# A minibinder interface on a Methylobacterium AMP-binding protein

## The target and its site

The target is an AMP-binding protein from Methylobacterium, possibly a single domain of it.

Target sequence: MHFALDRRAEPDPAFAPPPLRLADAGGTPSGERRNRYARWALHEGLGEGDVVALLMRNQPDLLAIWQGLGSVGVTVAPLDLTLRGAALARSLDAIGPRHLFVDAGLAEILCGVQGLVSVQPLVWWHGGADFARIDLEIAEYDDAPLDPQESAPRRA

The starting binder has 68 residues: QKKKYELSEEEFEAFKEKFLKFVENFIEKFKDEEGWSEEDIAEIRRDALNQLKRWKKAGIVAEILALQ

In silico complex, binder last:
């Protein structure tokens, strides 16, 4: 893949800025992207009783995450972005997430809970970072509608 | 085997109203730019109700309320 033309000039292997400007992506990205998030969750062994927490700004990709994870029974827990330190750590410990998605621009908030939180979710970056990029990770998964077996929680 | 924290019905209904208003604001903010159809919007609303059920079943509504 050719990423050398991006004038963002970041040394990170972080990809093009478009992921954080979902309004410019056009169409209904949640339709196909939600299926990728759902399959990621299935591959990670997530389902009923599991929680994924979000430390993310209000943005269209929240819908894809919410609908995708919800379609396989996973509970999405959005965090209040005004919390810091011990208060944020306490909320994370009470929620008990197995995974945490963090907008790369909010990394400083996450750093503030280091050493204060007892739960140890797997942390995924949303945009910006060099590794553990959930927005890139889902590209490895099919975006076709889920088979009935895959979407068990939506029985009604 | 201890159950999660229990909220009063009034507390849960207040949170539900606040969350559904957030969902409507989210729809209004993004629907035109994302090109969401009426069917998409109906699905978003339906999924929001399902999410409330998940939060209540998981016993984490109080933690989400505290984040406000």
């Amino acid at each position: 893949m050719h990423f050398a033309l991006d004038r963002r000039a970041e040394p990170d292997p972080a990809f093009a800025p478009p992921p954080l400007r979902l309004a410019d992506a056009g169409g209904t990205p949640s339709g196909e992207r939600r299926n990728r998030y759902a399959r990621w969750a299935l591959h990670e062994g997530l389902g009923e009783g599991d929680v994924v927490a979000l430390l993310m700004r209000n943005q269209p990709d929240l819908l894809a995450i919410w609908q995708g994870l919800g379609s396989v029974g996973v509970t999405v827990a959005p965090l209040d972005l005004t919390l810091r330190g011990a208060a944020l750590a306490r909320s994370l410990d009470a929620i008990g997430p197995r995974h945490l998605f963090v907008d790369a621009g909010l990394a400083e908030i996450l750093c503030g809970v280091q050493g204060l939180v007892s739960v140890q979710p797997l942390v995924w970056w949303h945009g910006g970072a060099d590794f553990a990029r959930i927005d890139l990770e889902i590209a490895e998964y099919d975006d076709a509608p889920l088979d009935p077996q895959e979407s068990a929680p939506r029985r009604a | 085997q201890k159950k999660k924290y229990e909220l009063s019905e009034e507390e849960f209904e207040a949170f539900k109203e606040k969350f559904l208003k957030f969902v409507e604001n989210f729809i209004e903010k993004f629907k035109d730019e994302e090109g969401w159809s009426e069917e998409d919007i109906a699905e978003i609303r339906r999924d929001a109700l399902n999410q409330l059920k998940r939060w209540k079943k998981a016993g984490i509504v109080a933690e989400i309320l505290a984040l406000q």

The site on the target comprises a helical face bearing L63, W66 and Q67, the adjoining N58, Q59 and P60, a strand from T75 to P78, and a helical patch around S91, A94 and I95. The binder meets it with two helices and a C-terminal tail.

Structures and binding outcomes alike are computed from models of the interface, not measured. Each step mutates the reference, meaning the best binder so far, and is compared with it.

## The target's strand and the binder's tail

The first step introduces E33H and Q51L, and the predicted outcome is no appreciable change in binding. Binder position 33 has no steady contact either way. L51 keeps the glutamine's packing on target W66 but cannot hydrogen-bond to the backbone of V76. The pose shifts, with binder F22 replacing F19 against W66, which may offset the lost bond. The starting design remains the reference.

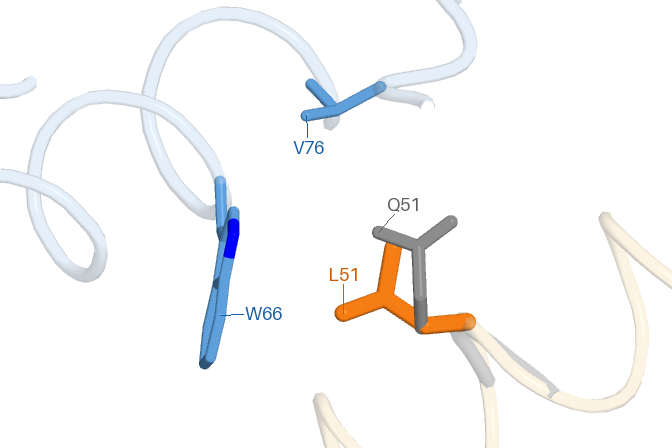
Q51L beside target W66 and V76, with the old binder laid onto the new pose, the old side chain gray, the new one orange and target residues blue. Each close-up shows one of several predicted models, with close polar atoms joined by dashes; the discussion ignores those that don't recur across predictions.

Next to the reference, the W55V variant is predicted to bind far worse. In the binder's second helix, W55 hydrogen-bonds to the backbone of target V76 and packs on P78. Valine, short and without a side-chain donor, makes no steady contact, and the pose shifts. The tryptophan, which appears to anchor the helix to the strand, is retained.

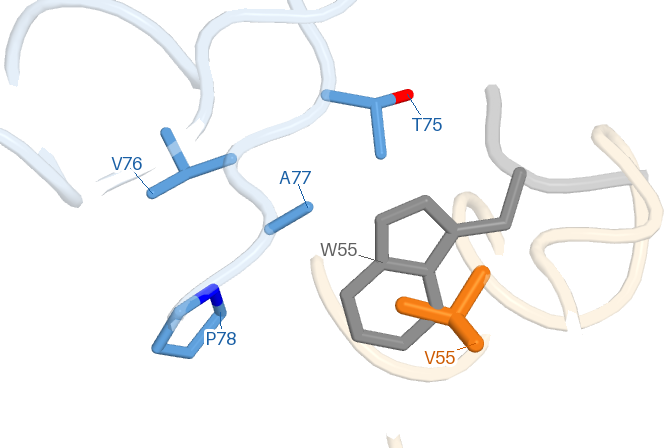
W55V beside target T75, V76, A77 and P78.

With Y5D and E63H applied, binding is predicted to be enhanced. Binder D5 only grazes target A94. In the tail, E63 packed on A94 alone, whereas H63 hydrogen-bonds to target S91 and packs on S91, A94 and I95. Binder Q51 also engages more of the strand. A ring that both packs and bonds plausibly suits this partly polar patch, although neither mutation is tested alone. Both enter the reference.

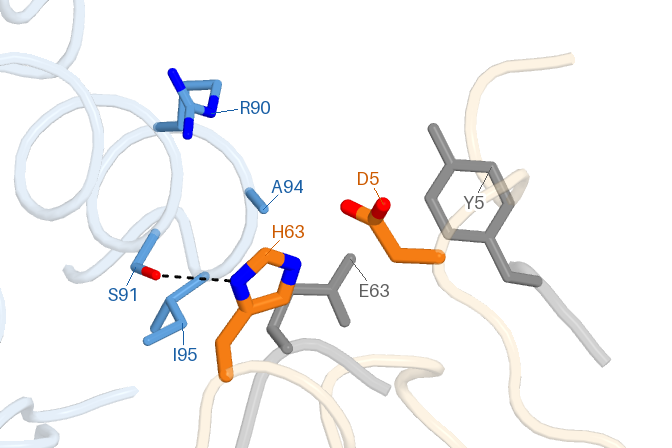
E63H and Y5D near target R90, S91, A94 and I95.

L65M leaves the modelled interaction essentially as it is. This tail residue forms a backbone-to-backbone hydrogen bond with target P78, which methionine preserves while adding some packing on the same proline. The extra contact brings no evident benefit, and leucine stays.

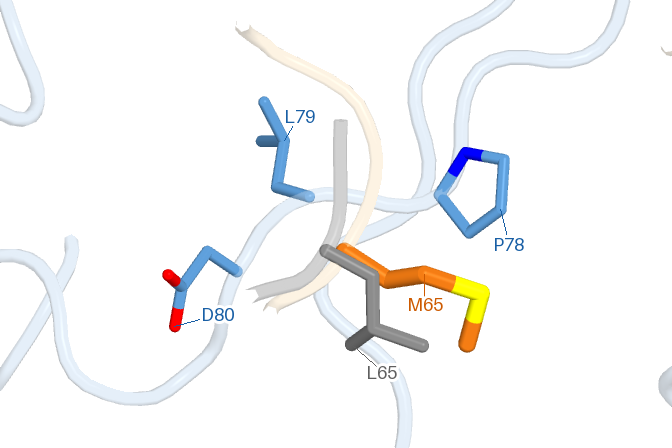
L65M beside target P78, L79 and D80.

## The helical face and its margins

Between the reference and a variant carrying F26S and W36V, the better predicted binder is the reference. Binder F26 spreads over target N58, Q59, L62 and L63, while W36 also covers L63. Serine offers only a hydrogen bond to N58, and valine loses steady contact. Binder D47 also loses its bond to target Q67. Uncovering the hydrophobic L63 is a likely cost, though the two mutations cannot be separated.

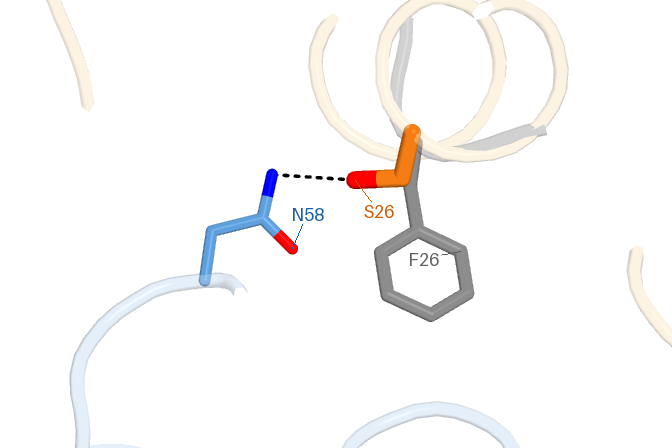
F26S beside target N58, with the old binder laid onto the new pose.

The next step combines F30M, E43R and R54M, and the predicted outcome is a steep decline. The variant cannot be placed reliably on the target, so only the former contacts can be described. Binder F30 packed on target N58, Q59 and P60, E43 formed a salt bridge with R34, and R54 hydrogen-bonded to the backbone of G70. An aromatic ring is removed, a charge reversed and a donor lost, and any of these might contribute. None is kept.

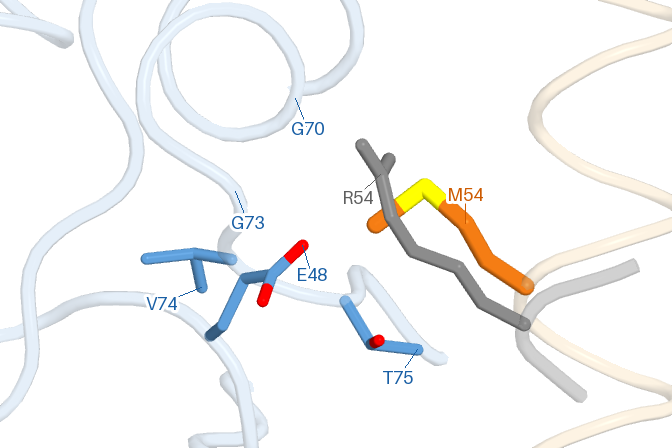
R54M near target E48, G70, G73, V74 and T75.

Compared with the reference, the K53P variant is expected to bind better. Neither residue makes steady contact with the target, and binder W55 actually loses its packing on target P78. The contacts do not explain the gain, which is surprising because proline usually disturbs a helix. K53P is carried forward.

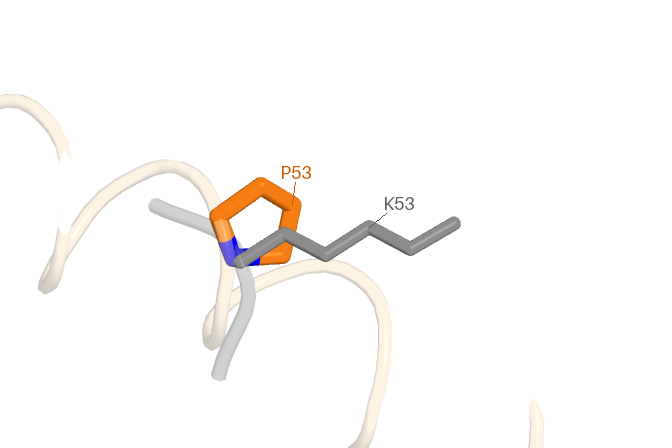
K53P, with no target residue close enough to be drawn.

With F22Y, N50A and Q68Y in place, modelled binding is enhanced. In the binder's first helix, Y22 keeps the phenylalanine's packing on target N58 and adds a hydrogen bond, as suits a hydroxyl beside an amide. Binder position 50 makes no steady contact before or after, and position 68 gives up a marginal one with N58. Binder L65 gains packing on target P78, while F26 leaves L62. The new bond is an attractive explanation, but it is not isolated, and all three mutations join the reference.

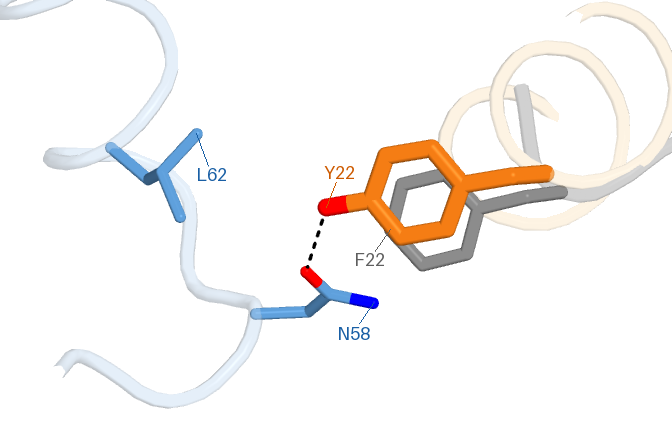
F22Y beside target N58 and L62.

E43N has no appreciable effect on the predicted interaction. The neutral asparagine gives up the salt bridge to target R34 and merely brushes Q67. The ion pair therefore seems to contribute little, perhaps because water competes well for both charges. The reference is unchanged.

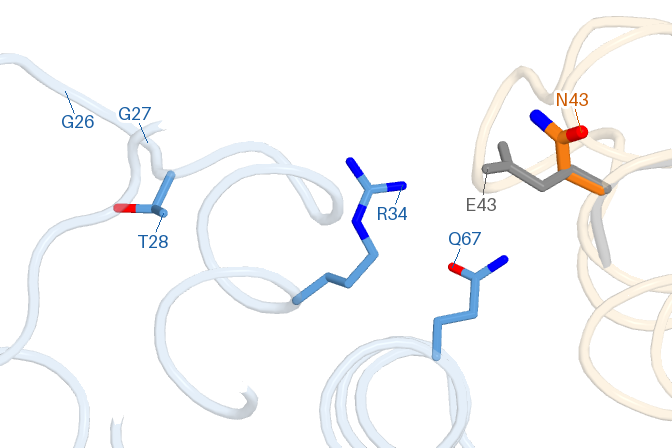
E43N near target T28, R34 and Q67.

Of the reference and the variant with F26R, F30W and I64K, the reference is predicted to bind far better. No dependable pose emerges for the variant. The binder's two phenylalanines covered target N58, Q59, P60 and L63, and its I64 packed on A77 and P78. Placing charges against largely nonpolar surfaces is probably costly, and tryptophan may crowd its neighbours, but the individual effects are unknown. All three are discarded.

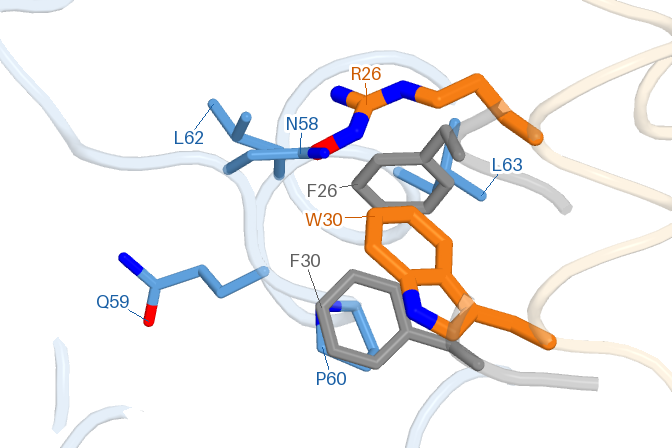
F30W and F26R beside target N58, Q59, P60, L62 and L63.

A further step makes F26V and E34D, and predicted binding declines. Binder D34 packs on target P60 as the glutamate did, but V26 reaches only N58, leaving Q59 and L63. Together with the serine variant, this suggests that position 26 needs size as well as hydrophobicity, although it is never mutated alone. The reference stands.

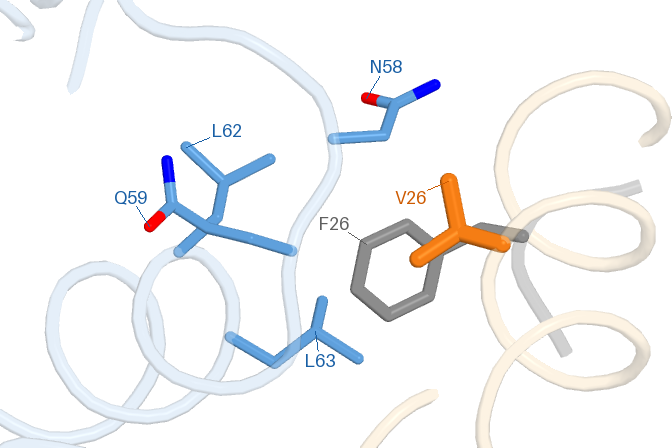
F26V beside target N58, Q59, L62 and L63.

The E43I variant is expected to bind about as well as the reference. Isoleucine, like asparagine, loses the bridge to target R34 and makes only glancing contact with Q67. This binder position apparently does not even require polarity, but with nothing gained, glutamate stays.

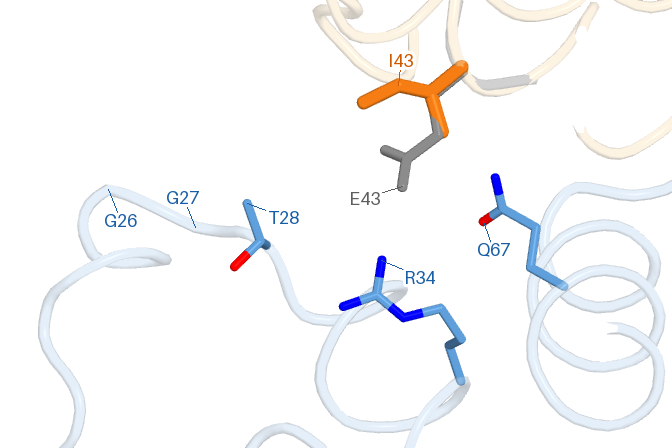
E43I near target T28, R34 and Q67.

## Around the target's central tryptophan

With W36L, R54Q and I60L applied, modelled binding is reduced. Binder L36 still packs on target L63, and binder L60 on I95. The conspicuous loss is at position 54, where arginine hydrogen-bonded to the backbone of target G70 and V74 and packed on G73 and T75, while glutamine holds no steady contact. Arginine's reach and donors plausibly suit these backbone carbonyls, though the other mutations and rearranged contacts around target W66 may also matter. The variant is set aside.

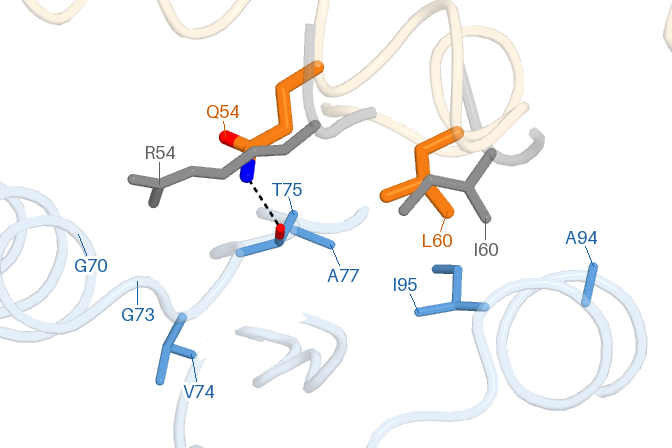
R54Q and I60L near target G70, G73, V74, T75 and I95.

D40E leaves the predicted interaction much the same. Binder D40 has no steady partner, and the longer glutamate only skims target G27 and T28. The position seems peripheral, and the mutation is not adopted.

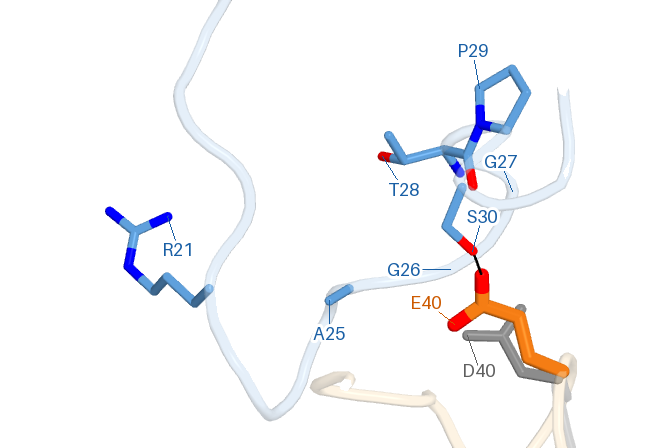
D40E near target G26, G27, T28 and P29.

Between the reference and the F19M variant, neither is clearly the better predicted binder. Both side chains pack on target W66, so a flexible nonpolar residue appears to serve as well as a ring. The reference keeps phenylalanine.

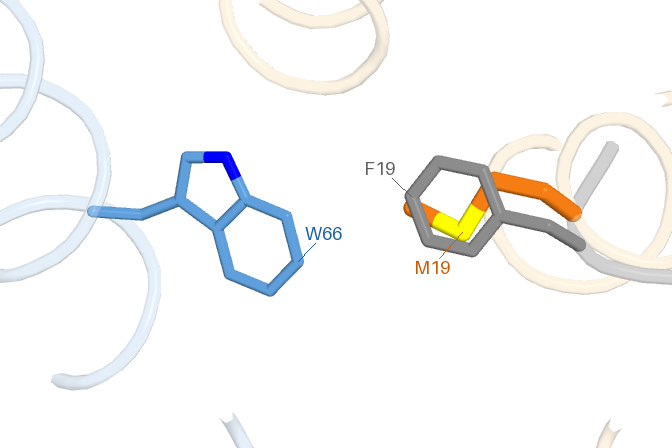
F19M beside target W66.

When F19M is paired with D47L, the predicted outcome is a large decline. Binder D47 hydrogen-bonded to target Q67 and made a backbone hydrogen bond with W66, whereas leucine retains only packing on Q67. Binder M19 now scarcely reaches W66, and E43 loses its bridge to target R34. Since both F19M and loss of that bridge were tolerated separately, D47L is the likely cause, presumably because leucine cannot satisfy the glutamine's amide. Neither mutation is kept.

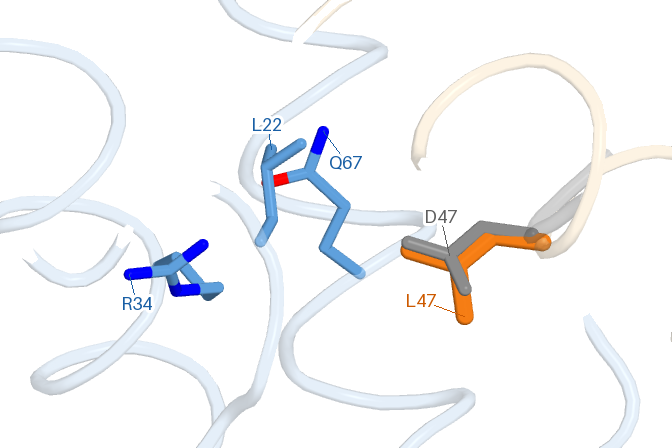
D47L near target L22, R34 and Q67.

Next to the reference, the variant with F19L and E43D is predicted to bind about equally well. Binder L19 has little contact with target W66, but binder Y22 and A48 now pack against it, possibly compensating. The shorter D43 keeps its charge yet forms no bridge to target R34, again without apparent penalty. The reference is retained.

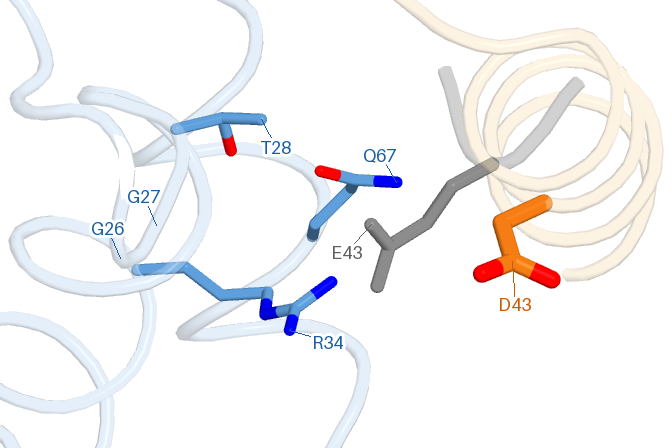
E43D near target T28, R34 and Q67.

With Q51E and W55V introduced, expected binding falls sharply. Binder Q51 hydrogen-bonded to the backbone of target V74 and V76, but glutamate, lacking the amide donor, keeps only packing on W66. Binder V55 loses the tryptophan's bond to V76 and its packing on W66, and just grazes T75. W55V alone was already very damaging in the starting design, so the added cost of Q51E is uncertain. Both are rejected.

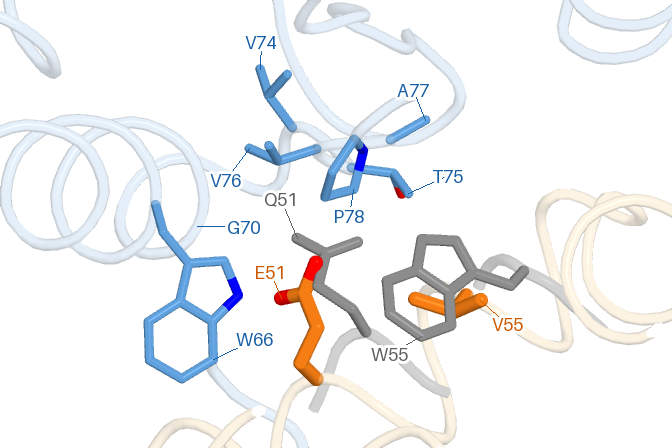
Q51E and W55V beside target W66, V74, T75, V76 and P78.

E43V together with L65F leaves modelled binding about where it was. Binder V43 trades the bridge to target R34 for a faint contact with Q67. Binder F65 preserves both the backbone hydrogen bond and the packing on target P78, consistent with a contact that depends mainly on the main chain. The reference does not change.

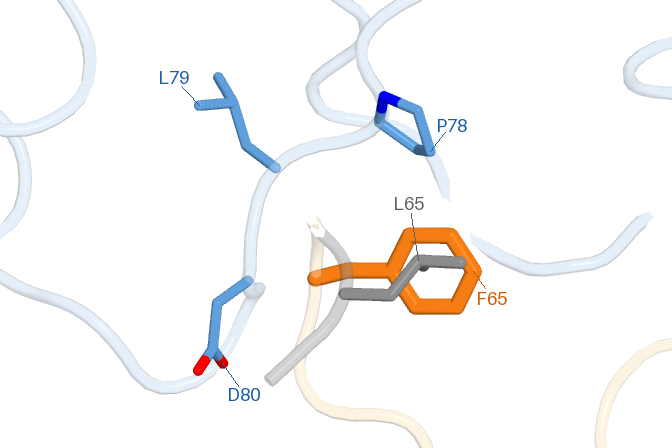
L65F beside target P78, L79 and D80, with the old binder laid onto the new pose.

## The resulting interface

The best design overall carries Y5D, F22Y, N50A, K53P, E63H and Q68Y. It is predicted to bind far better than the starting design, and its interface is modelled with confidence.

Final sequence: QKKKDELSEEEFEAFKEKFLKYVENFIEKFKDEEGWSEEDIAEIRRDALAQLPRWKKAGIVAHILALY

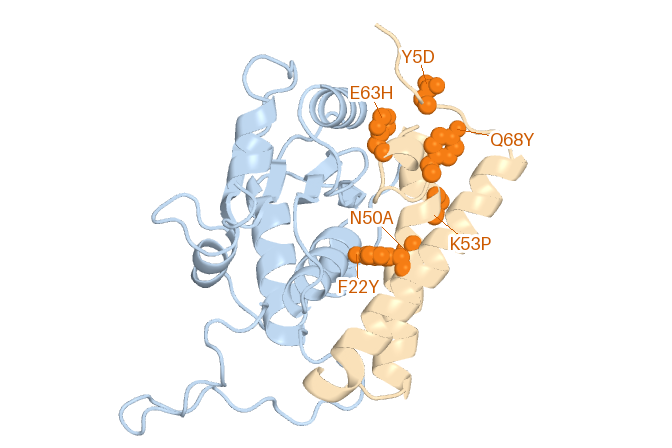
The whole final complex, with the target pale blue, the binder pale orange and the side chains that differ from the start as orange spheres.

The predictions favor a binder that offers hydrogen-bond donors to the target's backbone from G70 to V76 and a polar partner to target Q67. Binder W55 has the most direct support, followed by D47 and, less certainly, R54. Binder Q51 bonds to the same strand, though a leucine variant was tolerated in a shifted pose. Large nonpolar side chains, as in binder F26, F30 and W36, appear to suit the target surface from N58 to L63. Binder Y22 against target N58 and binder H63 against S91, A94 and I95 each combine packing with a hydrogen bond, and each arrived in a set of mutations predicted to improve binding. Binder P53 is also favored, for reasons the contacts do not reveal.

There is latitude at binder positions 19 and 65, which accept several nonpolar residues, and at position 43, whose salt bridge seems dispensable. The predictions argue against shrinking W55, making position 47 hydrophobic, and combinations that remove R54 or put a small or charged residue in place of F26.